Designing a nanobody against Lsr2

A phenylalanine on one of its helices is the landmark of this site on Lsr2, a protein from Micromonosporaceae. Around it lie aliphatic side chains and, farther out, polar and charged ones. The binder is a nanobody, numbered sequentially along its chain rather than by an antibody scheme. Every structure and binding effect here is computed, and none is measured.

Target sequence (possibly a single domain): MQRIVHINAAETLGEIPIPVHVTAEDEHFAVLAVVVHAAEEWPAGPVCRNERVPHPCRLHRWGREVLRRRGLSDARVEELAARTRADLSRRGARR

Starting nanobody: QVQLVESGGGLVQAGDSLRLSCAASGRTFSVLDMGWFRQAPGKERERVASISYDGGSTDYADSVKGRFTISRDNAKRTLYLQMNTLKPEDTAVYYCAAGIGGYYQYWGQGTQVTVSS

Co-folded model of the target and the binder:
Amino acid sequence: MQRIVHINAAETLGEIPIPVHVTAEDEHFAVLAVVVHAAEEWPAGPVCRNERVPHPCRLHRWGREVLRRRGLSDARVEELAARTRADLSRRGARR
Amino acid sequence: QVQLVESGGGLVQAGDSLRLSCAASGRTFSVLDMGWFRQAPGKERERVASISYDGGSTDYADSVKGRFTISRDNAKRTLYLQMNTLKPEDTAVYYCAAGIGGYYQYWGQGTQVTVSS
């Protein structure tokens, strides 16, 4: 049952849906999500560097699940993430 | 694969309001951060406002704070810019943009906003 004074919005903010068929474009965005929403270490625990919420954030989890459905190994994901970080550094960071 | 189409521009008088819309196509709208940019003749393109993929965070250029409001409707795949108290210096082509973490990969063709005194 919904309680309008409560955080029932949290139930509507569940995991981001993933289409039945995951495409190469979805993979591209998933790698970006993993890289941009990576963990940043703080004394109280890791936080998402982009959203500043406890890591992993919703978008990071979405990205990892998309990549898992594409069948990518953890090693391959790290390789793609490294190339994406290098590309983003050359293009400049968000301002 | 993602296409962005702006609408709602036009000619208005100073003090008027306008609401811009950006219709998005594509399956990944709900994971994309979005923003409105503008470019006046002879000037560099500048960010006007941005909104996170889930609508939880917004940011505005100082020149529009308190006058403009960015919002999004993920179910309708639409981004909005409500522009109140328009000034002649707001005259520009307004662009919708989308990407992850401020790395805007997709851009609309723009809509002209002209504010006469």

In the starting model, CDR1 and CDR3 share that phenylalanine, the target's F29, while CDR2 lies by the target's E51, R58 and L59. Each trial mutates the best design so far and is compared with it.

1. Q: In the binder, T28 of CDR1 rests on target F29, while Y53 of CDR2 lies against target I16, E51 and L59 and hydrogen-bonds to E51. What follows from T to N at position 28 and Y to P at position 53? A: The pair is predicted to stabilize the complex and is carried forward. N28 keeps the F29 contact and hydrogen-bonds to target D26, while P53 meets target H37 and L59. Binder D33 gains a hydrogen bond to target N50, and binder S52 and the D54 backbone bond to E51. Proline may shape the loop for these bonds, though neither mutation is tested alone.

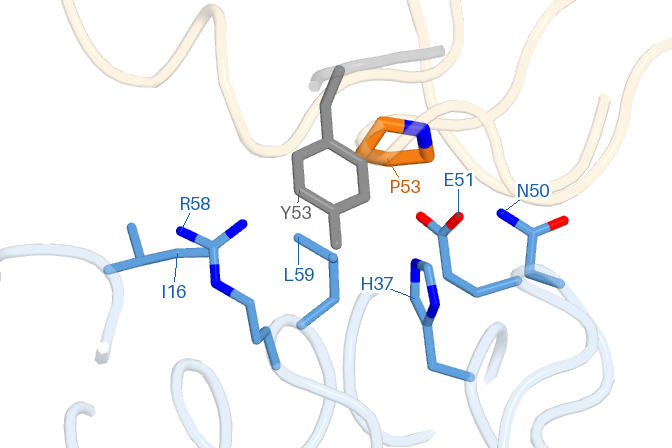
Y to P at position 53 near target H37, E51 and L59, with the old side chain gray, the new one orange and target residues blue. Throughout, dashed lines are the polar contacts of just the one model drawn; the text goes by what most predictions agree on, which may be fewer bonds.

2. Q: Binder V31 in CDR1 nestles against target I16, L59 and W62, and binder P53 against H37 and L59. What about V to M at position 31 with P to K at position 53? A: These are predicted to destabilize the complex greatly and are dropped. The model cannot place the binder reliably, so new contacts are unknown. The longer side chains may crowd the patch around L59, but that is a guess.

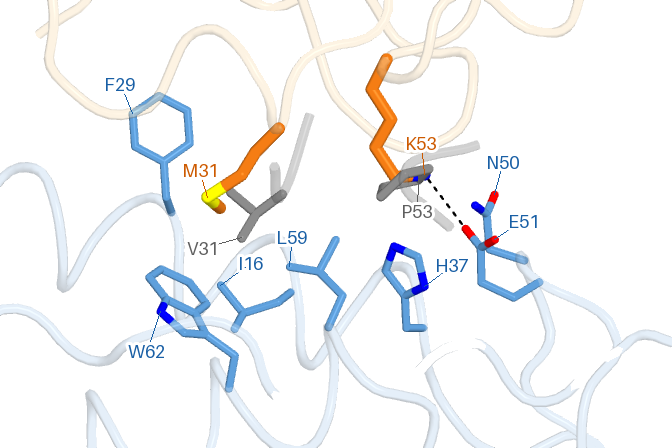
V to M at position 31 and P to K at position 53, with target I16, H37, L59 and W62.

3. Q: Binder L32 in CDR1 leans on target F29, which binder Q105 in CDR3 only grazes. How do L to M at position 32 and Q to D at position 105 fare? A: Together they are predicted to stabilize the complex, and both stay. M32 still meets F29, and D105 forms a salt bridge with target R91. The charge pair is a plausible reason, although methionine's flexible fit against the ring may contribute.

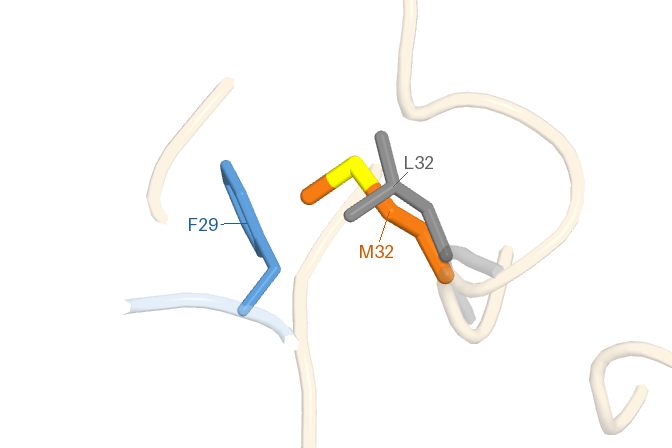
L to M at position 32, beside target F29.

4. Q: Binder D33 in CDR1 hydrogen-bonds to target N50, and the backbone of binder G56 in CDR2 to target E51. What comes of D to Q at position 33 and G to D at position 56? A: The prediction is a destabilized complex, so neither is kept. Q33 hardly reaches N50, D56 has no lasting contact, and binder S52 loses its hold on N50 and E51. Disruption of this polar network probably explains the loss.

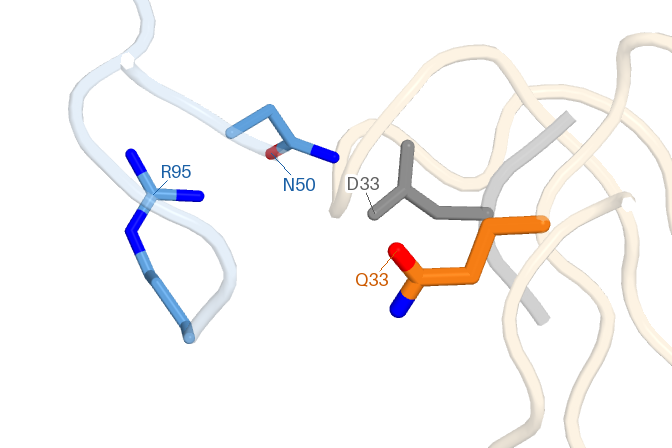
D to Q at position 33, with target N50 and R95.

5. Q: Binder G101 in CDR3 just brushes target V36, R94 and R95. What does G to A at position 101 do? A: It is predicted to destabilize the complex, and glycine remains. A101 reaches target L88 and binder V31 gains contact with target F29, but binder Y106 leaves that ring. The loop may need glycine's backbone freedom.

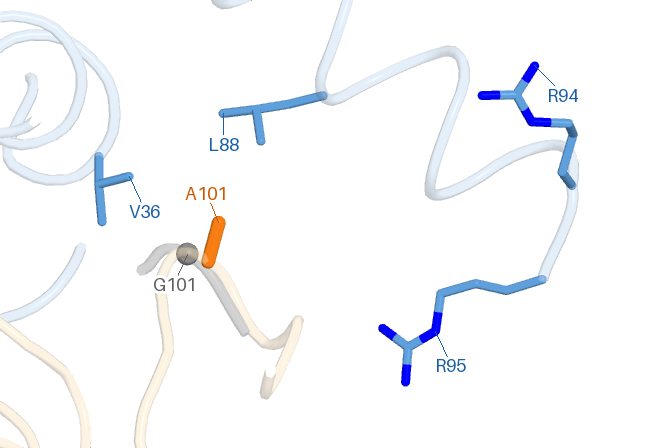
G to A at position 101, among target V36, L88, R94 and R95.

6. Q: Binder I100 in CDR3 sits against target F29, L32 and V36. What is the effect of I to F at position 100? A: This mutation is predicted to stabilize the complex greatly and joins the best design so far. F100 touches F29 and L32 but not V36, so the contacts alone do not explain the gain. An aromatic ring may fit this hydrophobic helix face better than a branched side chain.

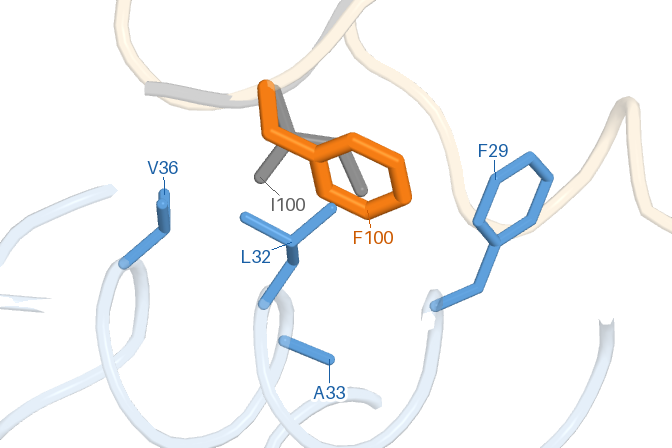
I to F at position 100, with target F29, L32, A33 and V36.

7. Q: Binder V31 contacts target I16, L59 and W62, and binder P53 contacts H37 and L59. What happens with V to I at position 31 and P to Y at position 53? A: Strong destabilization is predicted, and both are discarded. I31 adds target F29 to its contacts and Y53 hydrogen-bonds to target E51, but the binder shifts. Binder D33, S52 and D54 lose their hydrogen bonds to N50 and E51. These bonds appeared when proline arrived, which suggests that it supports them.

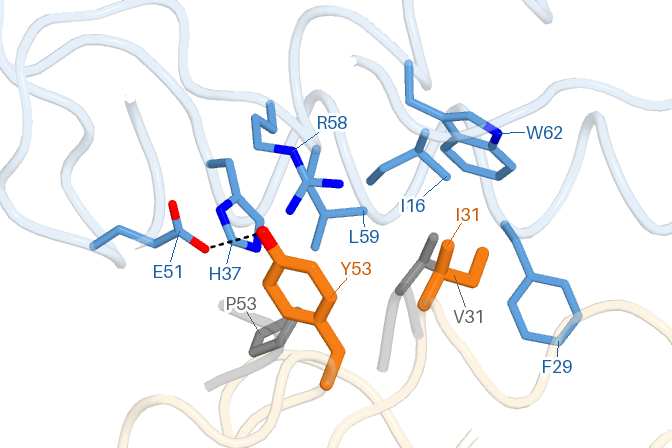
V to I at position 31 and P to Y at position 53, with target I16, F29, E51 and L59.

8. Q: Binder D33 bonds to target N50, while binder P53 rests on target H37 and L59. How does the design respond to D to S at position 33 and P to V at position 53? A: The complex is predicted to be much less stable, so the pair is dropped. S33 scarcely touches N50. V53 keeps L59 and bonds to target E51 through its backbone, but loses H37, and binder G56 lets go of E51. Either mutation could be unsettling the polar network.

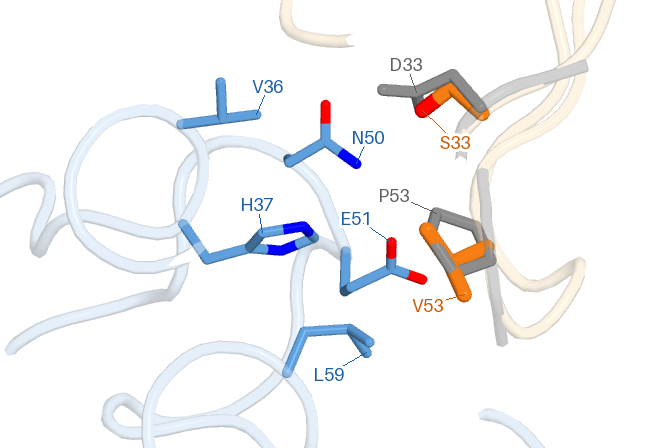
D to S at position 33 and P to V at position 53, with target H37, N50, E51 and L59.

9. Q: Binder D54 in CDR2 forms a salt bridge with target R58, touches L59 and bonds through its backbone to E51, whose like charge is close. What about D to E at position 54? A: Predicted stability is essentially unchanged, and aspartate stays. E54 preserves the salt bridge and backbone bond, so the site seems to accept either acid.

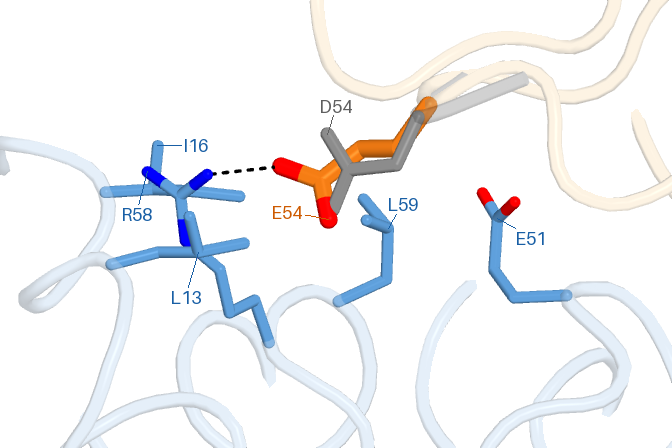
D to E at position 54, near target E51, R58 and L59.

10. Q: Binder R27 in CDR1 touches target P19 and forms a salt bridge with D26. Binder S52 in CDR2 touches target N50 and hydrogen-bonds to E51. What follows from R to K at position 27 and S to Y at position 52? A: They are predicted to destabilize the complex severely and are set aside. K27 keeps the salt bridge but loses P19. Y52 makes only glancing contact, and the backbone bonds from binder D54 and G56 to E51 vanish. Tyrosine may be too bulky here, though lysine could share the cost.

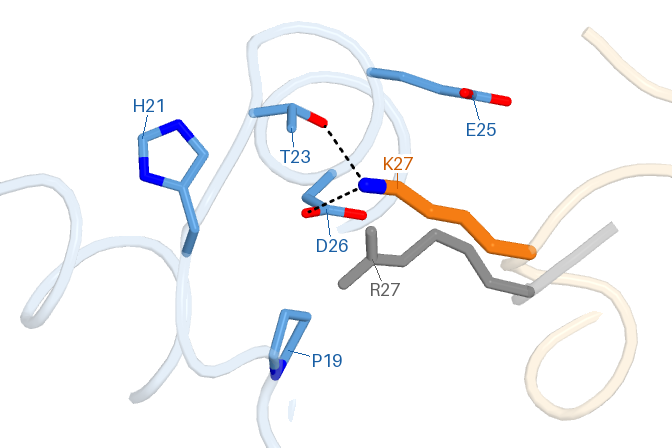
R to K at position 27, with target P19 and D26.

11. Q: Binder S57 in CDR2 skims target N50, E51 and R52. What does S to T at position 57 bring? A: The prediction hardly moves, and serine is retained. T57 hydrogen-bonds to the backbone of N50, and binder D54 touches target A10. These peripheral contacts apparently add little.

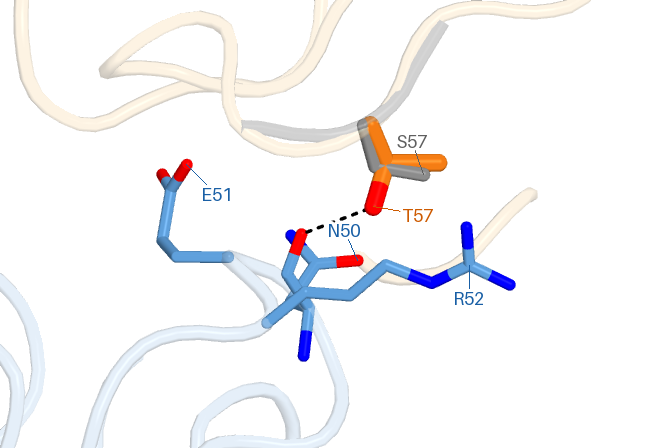
S to T at position 57, beside target N50, E51 and R52.

12. Q: Binder D54 pairs with target R58 and contacts E51 and L59, while binder S57 lightly touches the N50 loop. How do D to V at position 54 and S to G at position 57 fare? A: A large destabilization is predicted, and neither is kept. V54 merely rests against E51, without the salt bridge or backbone bond, and G57 makes no consistent contact. Since glutamate is tolerated at 54, the missing charge is a likely cause, though glycine may also loosen the loop.

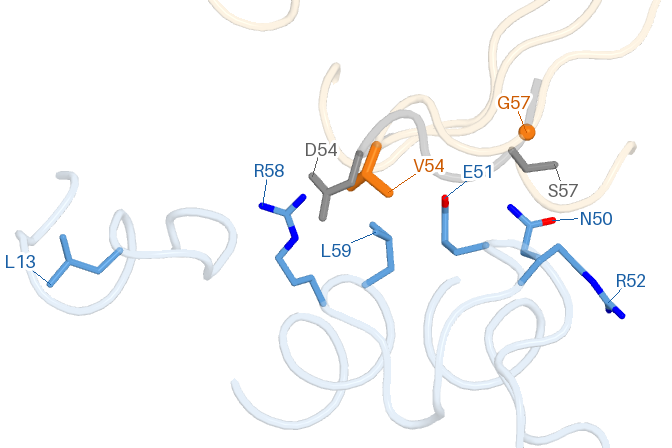
D to V at position 54 and S to G at position 57, with target N50, E51, R58 and L59.

13. Q: The backbone of binder G56 bonds to target E51, whereas binder Y104 in CDR3 has no persistent target contact. What comes of G to D at position 56 and Y to L at position 104? A: The pair is predicted to destabilize the complex and is dropped. D56 touches target V53 but brings its negative charge near E51, and L104 also stays clear of the target. As in trial 4, aspartate at 56 accompanies loss of the backbone bond, suggesting that this turn prefers glycine.

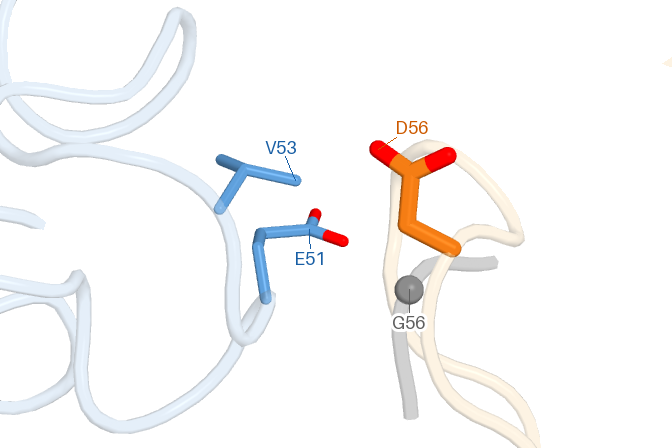
G to D at position 56, with target E51 and V53.

14. Q: Binder R27 contacts target P19 and D26. Binder Y103 in CDR3 lies along target L88, R91, G92 and R95, hydrogen-bonding to the backbones of L88 and G92. What about R to I at position 27 and Y to M at position 103? A: A less stable complex is predicted, so both are left behind. I27 loses the salt bridge, and binder N28 slips off target D26 and F29. M103 keeps much of the packing but lacks tyrosine's hydroxyl and its bonds. Lost polar contacts at either site could account for the result.

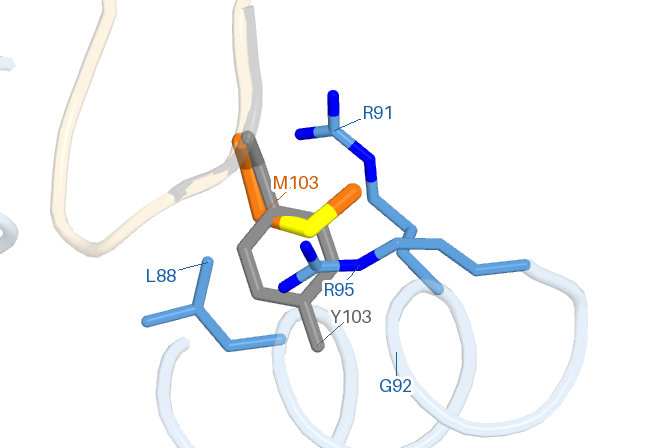
Y to M at position 103, among target L88, R91, G92 and R95.

15. Q: Binder D105 forms a salt bridge with target R91. What is the effect of D to R at position 105? A: The charge reversal is predicted to destabilize the complex, and aspartate stays. R105 finds no regular partner, and binder Y103 trades its bonds to the target's L88 and G92 backbones for one to R91. This single mutation supports the idea that an acid suits the position.

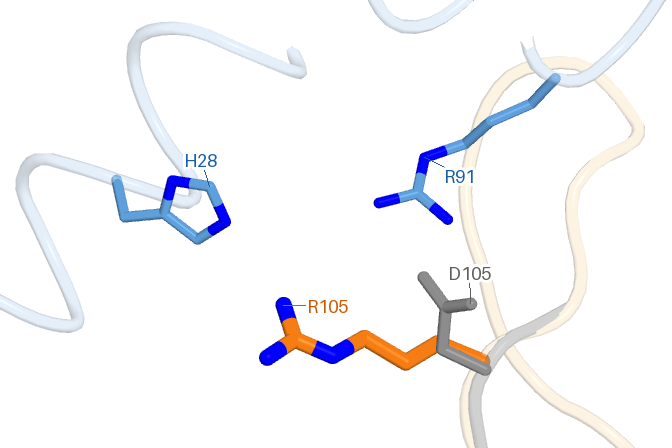
D to R at position 105, with target H28 and R91.

16. Q: Binder S30 in CDR1 grazes target L59, and binder S52 holds target N50 and E51. What happens with S to I at position 30 and S to G at position 52? A: These are predicted to destabilize the complex sharply and are not adopted. I30 reaches target I16, but G52 has no hydroxyl to offer E51, and binder G56 also loses its bond there. Tyrosine and glycine at 52 both accompany large losses, so serine's size and hydroxyl probably matter together, though neither replacement is tested alone.

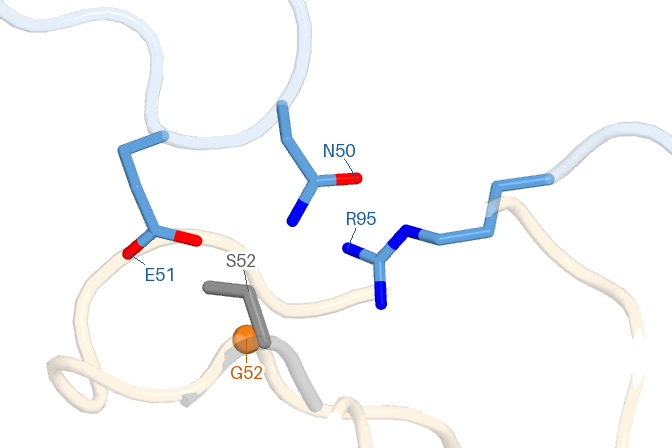
S to G at position 52, with target N50, E51 and R95.

The best design overall comes from trial 6. It carries N28, M32, P53, F100 and D105, has a confidently modelled interface, and is predicted to form a far more stable complex than the starting nanobody.

Final nanobody: QVQLVESGGGLVQAGDSLRLSCAASGRNFSVMDMGWFRQAPGKERERVASISPDGGSTDYADSVKGRFTISRDNAKRTLYLQMNTLKPEDTAVYYCAAGFGGYYDYWGQGTQVTVSS

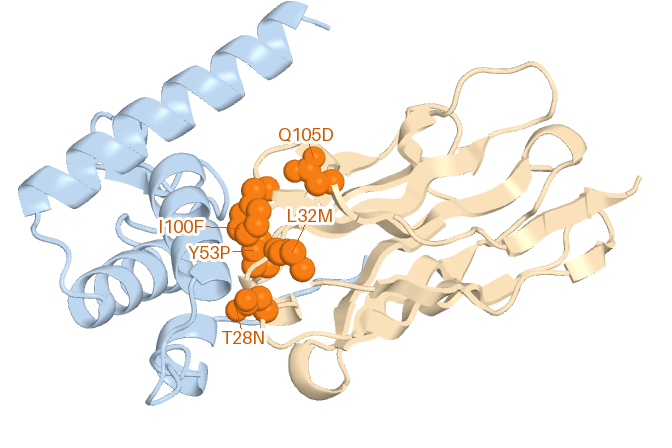
The whole final complex, with the target pale blue, the binder pale orange and side chains that differ from the start as orange spheres.

What does this target want from a binder? The predictions favor hydrophobic cover for target F29, above all from phenylalanine at binder position 100, with M32 and Y106 alongside. Binder V31 fits the patch formed by target I16, L59 and W62.

At target N50 and E51, they favor a compact hydrogen-bonding network of binder D33, S52 and the backbones of D54 and G56, with proline at 53. Around the edges, they favor complementary charges: a base at 27 for target D26, either acid at 54 for R58, and aspartate at 105 for R91. Binder N28 adds a hydrogen bond to target D26, and Y103 bonds to the target backbone at L88 and G92.

The predictions argue against alanine at binder position 101 and arginine at 105. Less firmly, because the mutations come in pairs, they also argue against enlarging V31, removing the charge at 27 or 54, or replacing D33, S52, P53, G56 or Y103. Throughout, an added contact appears to be a poor trade when it disturbs the bonds to target N50 and E51.